# Interface mutations in a nanobody against an Hsp20/alpha crystallin family protein

The starting design was a nanobody (VHH) modelled against a site formed mainly by strands of an Hsp20/alpha crystallin family protein from Bryobacterales.

Target: MQEKPKQLLVLFAAAPARQEVHWRPPVDVYRTPDGWLLKFELAGVRLEDISIHRQGGRVTVSGVRRDWVLEEGYHHHLMEIAYSRFERTVELPWDPGDVNIGVEYRDGILLIRLSEMRIRG

Starting nanobody: QVQLVESGGGLVQPGGSLRLSCAASGFSISGYSIGWYRQAPGKQRELVARFFSDIGALYADSVKGRFTISGDNAKNTVYLQMNSLKPEDTAVYYCNARRQPVGGNTRAPDYWGQGTQVTVSS

Folding the sequences together gives this model.
């Protein structure tokens, strides 16, 4: 007697497909005198492979880290470095609203600086 | 249906300026990040700058301080202001649109324009 209707599997497969996240970049978050500084460690990630999205007080950094070193015939003795898709979301304690935003990427470090609007010159 | 049209390329002397435009149709740029790439003969295409809506822009080190990317959502257009141009900036410049990843699952392909030539020569 068969109890494995394929229709049940189709219902689970109808859920939206999701790209797997293979690693989460480390992040430091600083409260600065005039706002926030987010510092993501993305060593080996190319500038063109970085995506940044903000929704209110939530900042998401995502993309892919490619392994350019790996060749056929190598024996994998110890493999600790994660590659492929990454994603990290930082939730600030509140939505800062209108801020000046600076973005910089250098030497595998991504900086996202949020500066509060200043009234005094 | 989706279209990106670059304009504003040309011949300019070293130290000069050009402003490139990337006009989008068939989609709103507010849901995308918009990048400028360039490709010189015999070289790989490289990212010059990428504009993330509601965030700001990333720049390649070779153009920081000289190039500025900006967007105009009302005109559905992104601009690249290129100042202090050098002979090594000579290339075909391409506009690229990439869906911003919301929720981590975006499979939409990138869209590309056909390119505009920038030549920096004496």
């Amino acid at each position: 007697m068969q109890e494995k209707p394929k229709q049940l599997l189709v219902l689970f497969a109808a859920a939206p497909a999701r790209q797997e996240v293979h690693w989460r970049p480390p992040v430091d978050v600083y409260r600065t005198p005039d706002g926030w500084l987010l510092k993501f460690e993305l060593a080996g990630v190319r500038l063109e492979d970085i995506s940044i999205h903000r929704q209110g007080g939530r900042v998401t950094v995502s993309g892919v880290r490619r392994d350019w070193v790996l060749e056929e015939g190598y024996h994998h003795h110890l493999m600790e470095i994660a590659y492929s898709r990454f994603e990290r979301t930082v939730e600030l304690p509140w939505d800062p609203g209108d801020v000046n935003i600076g973005v910089e990427y250098r030497d595998g470090i991504l900086l996202i600086r949020l500066s509060e609007m200043r009234i005094r010159g | 249906q989706v279209q990106l049209v670059e304009s504003g390329g040309g011949l300019v002397q070293p130290g000069g300026s050009l402003r490139l435009s990337c006009a989008a149709s068939g989609f709103s740029i507010s849901g995308y990040s918009i990048g400028w790439y360039r490709q010189a003969p015999g070289k790989q295409r490289e990212l010059v700058a990428r504009f993330f809506s509601d965030i700001g822009a990333l720049y390649a080190d070779s153009v920081k301080g000289r190039f500025t990317i900006s967007g105009d959502n009302a005109k559905n257009t992104v601009y690249l202001q290129m100042n202090s141009l050098k002979p090594e900036d000579t290339a075909v410049y391409y506009c690229n649109a990439r869906r911003q990843p919301v929720g981590g699952n975006t499979r939409a392909p990138d869209y590309w324009g056909q390119g505009t030539q920038v030549t920096v020569s004496s």

Residues are numbered sequentially along each chain, without an antibody numbering scheme. In the binder's CDR2 loop, F52 rested on target I50, S51 and I52, while I55 lay against target I52, H53 and R54, and L58 occupied a largely hydrophobic patch. In CDR3, R98 hydrogen-bonded to the backbone of target E48, and P101 and V102 met target S51 and H53, respectively. Framework L47 of the binder contacted the target's own L47 and E48.

All structures and outcomes were computed, and none was confirmed experimentally. Each mutant was made from, and compared with, the current lead, initially the starting design.

## L58->I

Binder L58 contacted target L47, I50, V103, E104, Y105 and L110. Compared with the current lead, L58->I was predicted to produce far looser binding. The mutant could not be placed reliably on the target. Isoleucine is similarly hydrophobic but branches nearer the backbone, so shape probably mattered here.

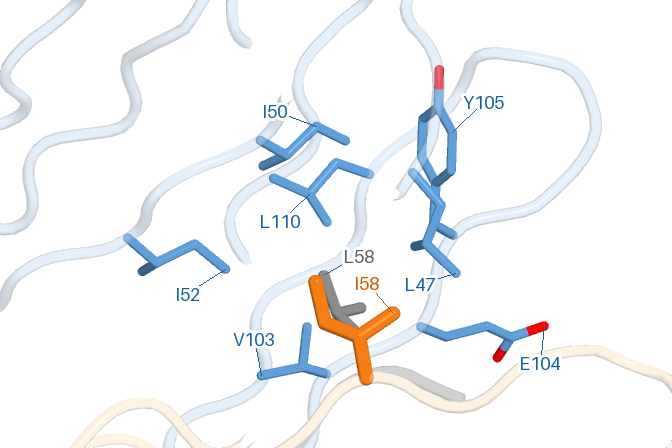
Binder L58->I, with the old side chain gray, the new one orange, and target residues including L47, I50 and V103 blue. Only one of the repeated predictions is pictured each time, with dashes for its possible hydrogen bonds; the text counts only contacts that most of the models share.

## A57->N and R98->K

Binder A57 grazed target V103, and R98 bonded to the backbone of target E48. With A57->N and R98->K in place, predicted binding was much weaker than for the current lead. No dependable complex emerged. The shorter lysine may have missed the bond, or asparagine may have crowded the interface.

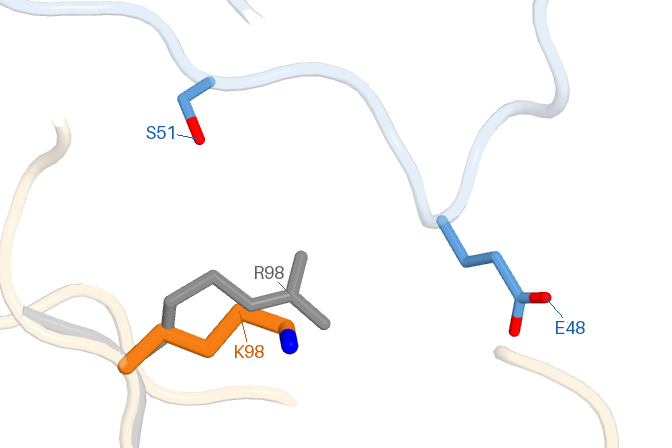
Binder R98->K near target E48 and S51, with the mutant superimposed on the earlier design's pose.

## D54->L and Q100->N

Binder D54 had only marginal contact with target R54 and I101, as did Q100 with target I52 and H53. Modelled engagement of the target by the mutant carrying D54->L and Q100->N intensified, and it became the current lead.

L54 lay against target R54 and bonded to it through its own backbone, while N100 touched and hydrogen-bonded to target H53. Binder I55 also reached target V59, R98 bonded to target S51, and P101 met target H53. Both loops seemed better seated, although neither mutation could be credited alone.

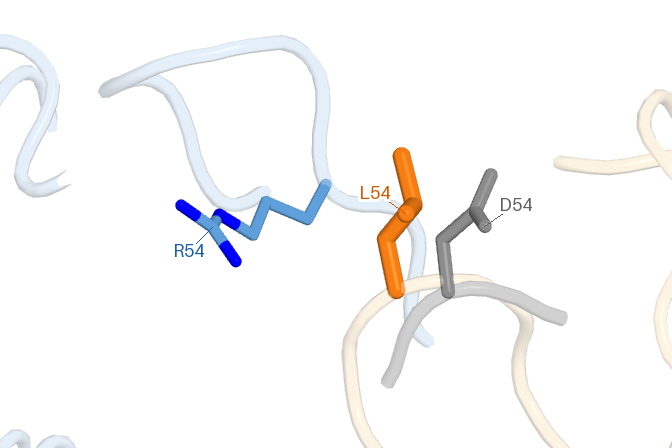
Binder D54->L beside target R54.

## L54->E

Binder L54 held target R54 through packing and a backbone hydrogen bond. In silico, L54->E left affinity about the same, and the current lead was kept. E54 merely brushed target R54 and I101, and binder I55 lost target V59. The lost interactions were apparently dispensable, or were offset by attraction between glutamate and arginine.

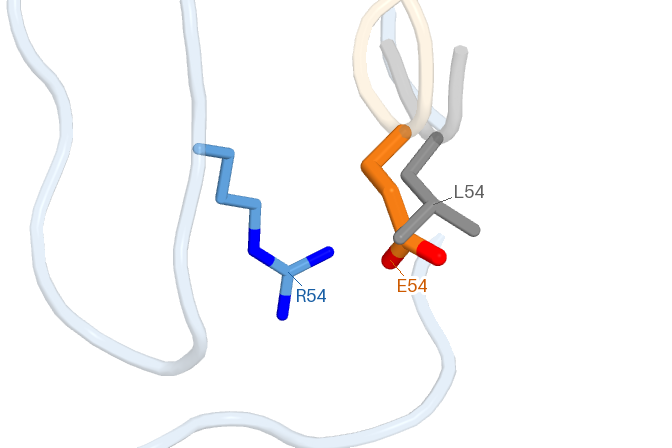
Binder L54->E beside target R54, with the old binder superimposed on the new pose.

## A57->N and N100->Q

Binder A57 skimmed target V103, and N100 bonded to target H53. A57->N with N100->Q produced far looser predicted binding than the current lead. The mutant's placement was uncertain. Glutamine had been compatible with the starting complex, whereas both mutants containing N57 lacked a reliable pose, which cast suspicion on A57->N without isolating it.

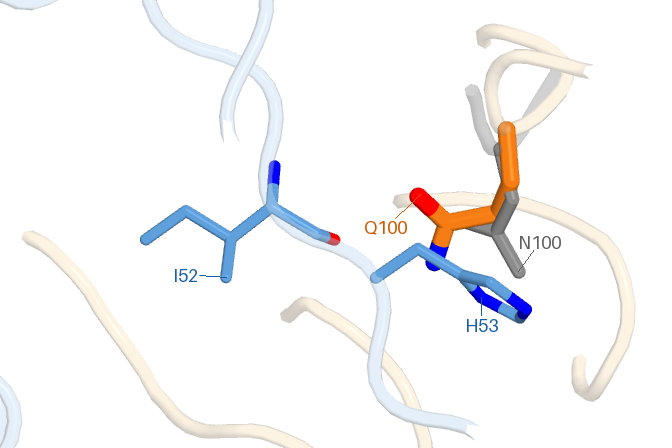
Binder N100->Q near target I52 and H53, with the mutant overlaid on the earlier design's pose.

## I55->A

Binder I55 sat against target I52, R54 and V59. With I55->A in place, computed binding was stronger, and this mutant became the current lead. A55 contacted target I52 and H53, while binder L58 lost target L110. The smaller side chain may have let CDR2 settle against the strand with less crowding.

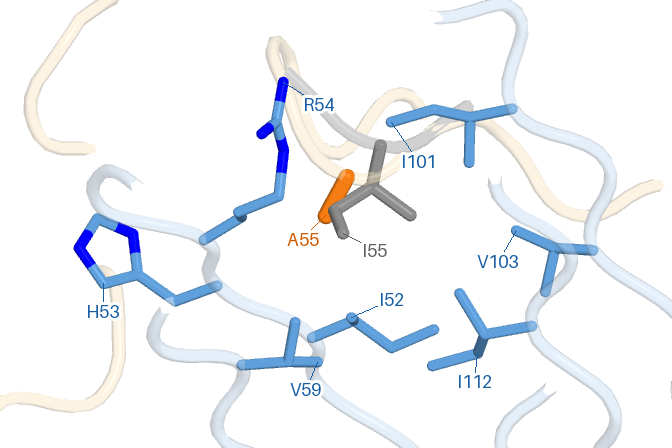
Binder I55->A among target residues including I52, H53, R54 and V59.

## A55->M, L58->W and R107->S

Binder A55 touched target I52 and H53, L58 touched target L47, I50 and V103, and R107 had no persistent contact. With A55->M, L58->W and R107->S, predicted engagement waned relative to the current lead.

The binder shifted, placing M55 on target H53, R54 and I101, and W58 on target L47, V103 and E104, while S107 stayed unengaged. Binder F52 gained contact with target V103, and S53 and A57 bonded to the backbones of target I52 and V103, respectively. However, binder L54 lost its bond to target R54, and R98 lost bonds to target I50 and S51. Added bulk at 55 and 58 plausibly forced a less favorable arrangement.

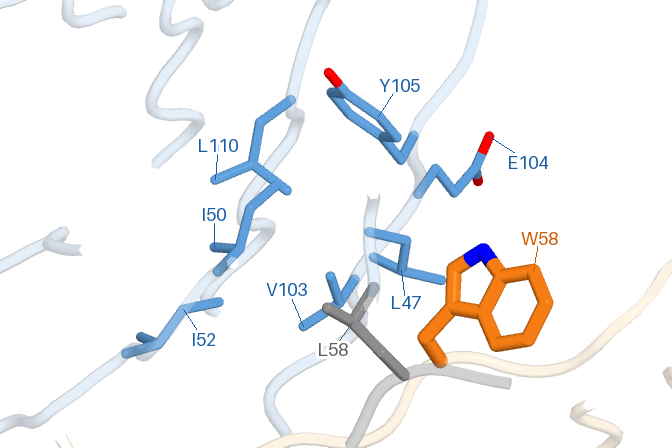
Binder L58->W among target residues including L47, I50, V103 and E104.

## R50->K, L58->F and G103->A

Binder R50 grazed target I50, L58 rested on target L47, I50 and V103, and G103 had no lasting contact. In silico, R50->K, L58->F and G103->A together lowered affinity sharply. No trustworthy pose was obtained. A rigid ring may have fitted the leucine site poorly, although the other mutations could have contributed.

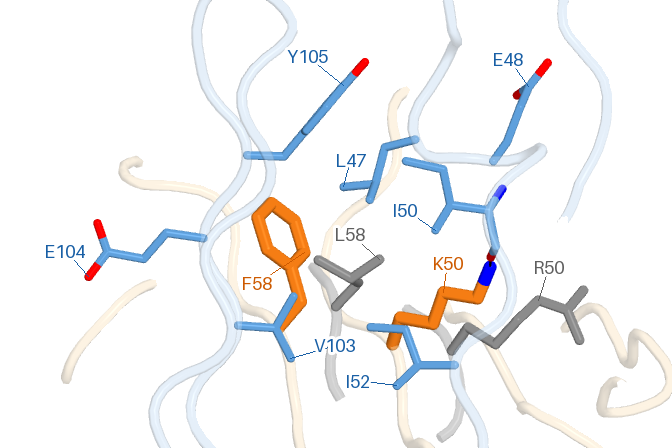
Binder L58->F and R50->K near target residues including L47, E48, I50 and V103.

## L54->V and G104->S

Binder L54 made a backbone hydrogen bond to target R54, and G104 had no stable contact. L54->V with G104->S produced predicted binding roughly equivalent to that of the current lead, which was retained. V54 leaned on target R54 and S104 remained free, suggesting that both positions tolerated change.

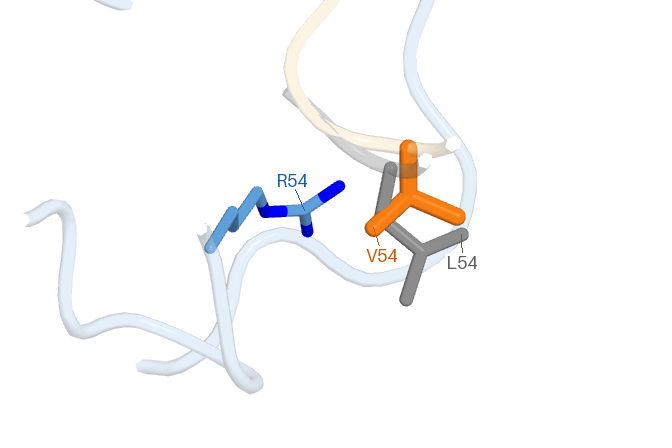
Binder L54->V beside target R54.

## L54->E, G103->P and G104->I

Binder L54 still bonded to target R54, and neither glycine consistently met the target. With L54->E, G103->P and G104->I in place, modelled binding was stronger, and the mutant became the current lead.

E54 lay against target R54, and binder N100 exchanged its bond to target H53 for one to the backbone of target I52. P103 and I104 made no steady contacts, so direct packing did not explain the gain. Because L54->E had been neutral in an earlier background, replacing the flexible glycines may have helped by stiffening CDR3, but this was not tested separately.

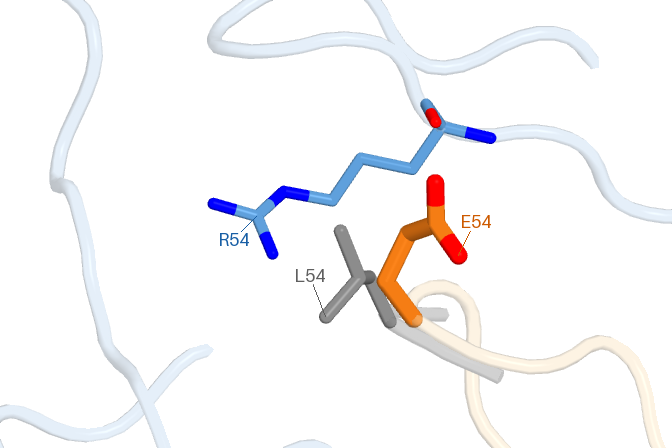
Binder L54->E next to target R54.

## E54->A, G56->S and L58->F

Binder E54 contacted target R54, G56 brushed target I101 and V103, and L58 covered target L47, I50 and V103. With E54->A, G56->S and L58->F, predicted engagement waned greatly. The complex could not be modelled with confidence. Phenylalanine at 58 was again suspect, though serine might also have distorted CDR2.

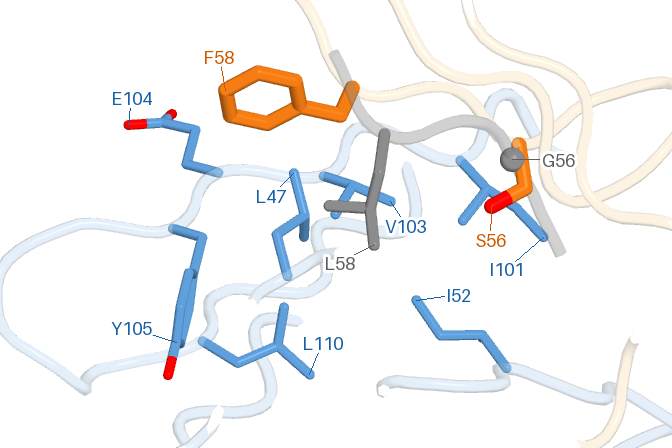
Binder L58->F and G56->S near target residues including L47, I101 and V103.

## N100->W

Binder N100 bonded to the backbone of target I52 and touched target H53. In silico, N100->W lowered affinity far below that of the current lead. No reliable placement was found. Tryptophan was probably too large to reproduce the small amide's close approach to the strand.

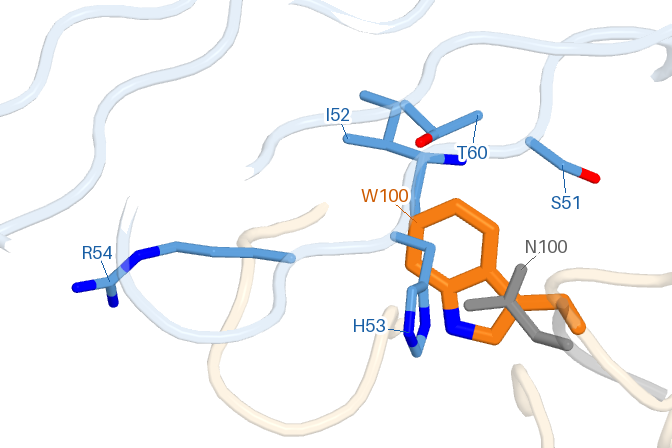
Binder N100->W near target residues including I52 and H53, with the mutant overlaid on the earlier design's pose.

## E54->Y and A55->M

Binder E54 rested on target R54, and A55 on target I52, H53 and R54. E54->Y with A55->M produced looser computed binding than the current lead.

Y54 bonded to the backbone of target R54, and M55 additionally reached target I101. Binder F52 gained target I50, and L58 gained target E104 and L110. These added contacts did not explain the decline, although it was consistent with a preference for a small residue at 55.

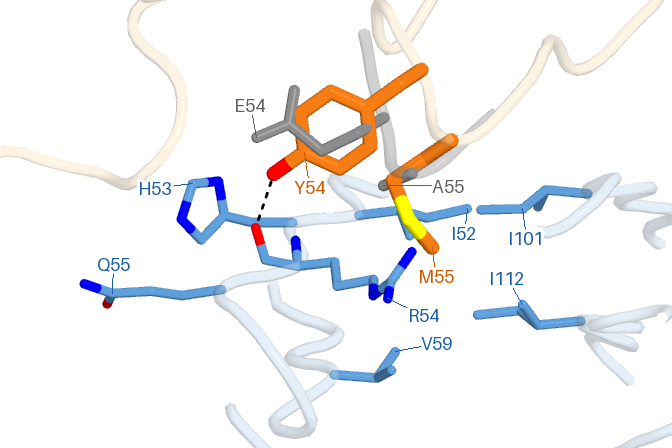
Binder A55->M and E54->Y near target residues including I52, H53, R54 and I101.

## F52->L, N100->Y and R107->L

Binder F52 lay on target S51 and I52, N100 engaged target I52 and H53, and R107 had no regular partner. With F52->L, N100->Y and R107->L in place, predicted binding was much weaker than for the current lead. The pose was unresolved. Tyrosine at 100 may have been too bulky, as suspected for tryptophan, but losing the ring at 52 could also have mattered.

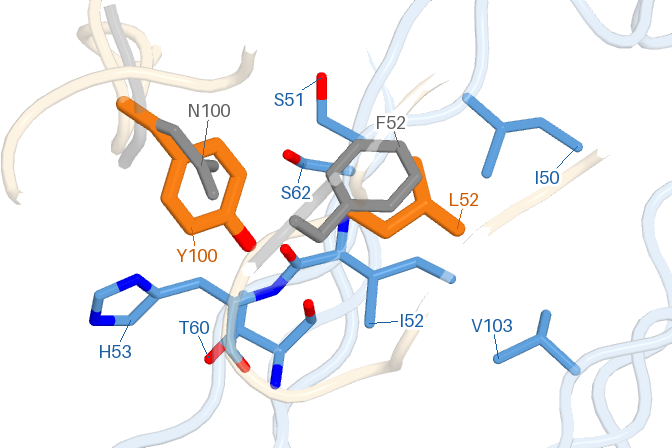
Binder N100->Y and F52->L near target residues including S51, I52 and H53, with the mutant superimposed on the earlier design's pose.

## F52->Y, Y59->D and R107->V

Binder F52 contacted target S51 and I52, Y59 skimmed target L47, and R107 was unengaged. With F52->Y, Y59->D and R107->V, modelled engagement waned sharply.

Y52 kept its neighbors and added a bond to the backbone of target I50, D59 still grazed target L47, and V107 remained free. Binder L58 gained target E104, while E54 lost target R54. These changes hardly accounted for so large a decline. Aspartate might have unsettled CDR2 or been repelled by acidic target residues.

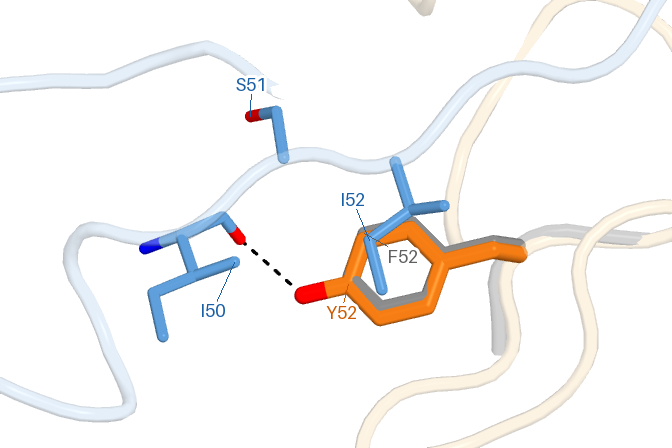
Binder F52->Y beside target I50, S51 and I52.

## Final design: D54->E, I55->A, Q100->N, G103->P and G104->I

The best design was the lead established by L54->E, G103->P and G104->I. Its interface was modelled with confidence, and its predicted binding was far stronger than that of the starting design.

Final nanobody: QVQLVESGGGLVQPGGSLRLSCAASGFSISGYSIGWYRQAPGKQRELVARFFSEAGALYADSVKGRFTISGDNAKNTVYLQMNSLKPEDTAVYYCNARRNPVPINTRAPDYWGQGTQVTVSS

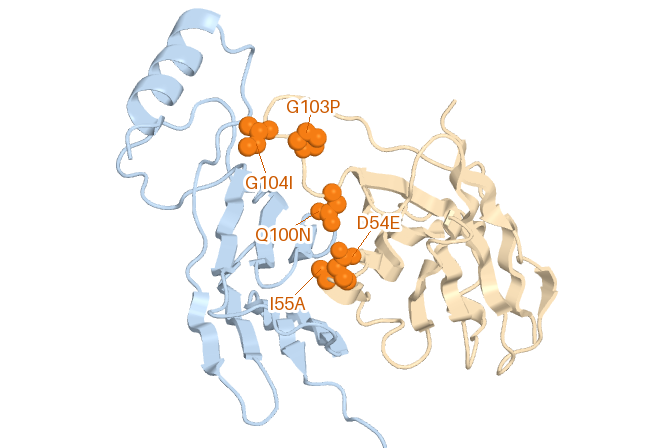
The final complex, with the target pale blue, the binder pale orange, and side chains that differ from the start as orange spheres.

The predictions favored a binder that lined the target strand from I50 to R54 and covered the adjoining hydrophobic patch of target L47, I50 and V103. Leucine at binder position 58 suited that patch. Along the strand, the preferences were a small side chain at 55 and a compact hydrogen-bonding one, asparagine, at 100. Binder L47, F52 and P101 supplied nonpolar packing, and R98 donated a hydrogen bond to the target backbone, although none was varied alone. Position 54 accepted leucine, valine or glutamate, and proline and isoleucine at 103 and 104 accompanied a gain.

The predictions disfavored isoleucine at binder position 58 and tryptophan at 100. Combined mutations argued less directly against aromatic residues at 58, tyrosine at 100, methionine at 55, asparagine at 57 and replacement of F52. Overall, close fit appeared to matter more than added bulk or extra contacts.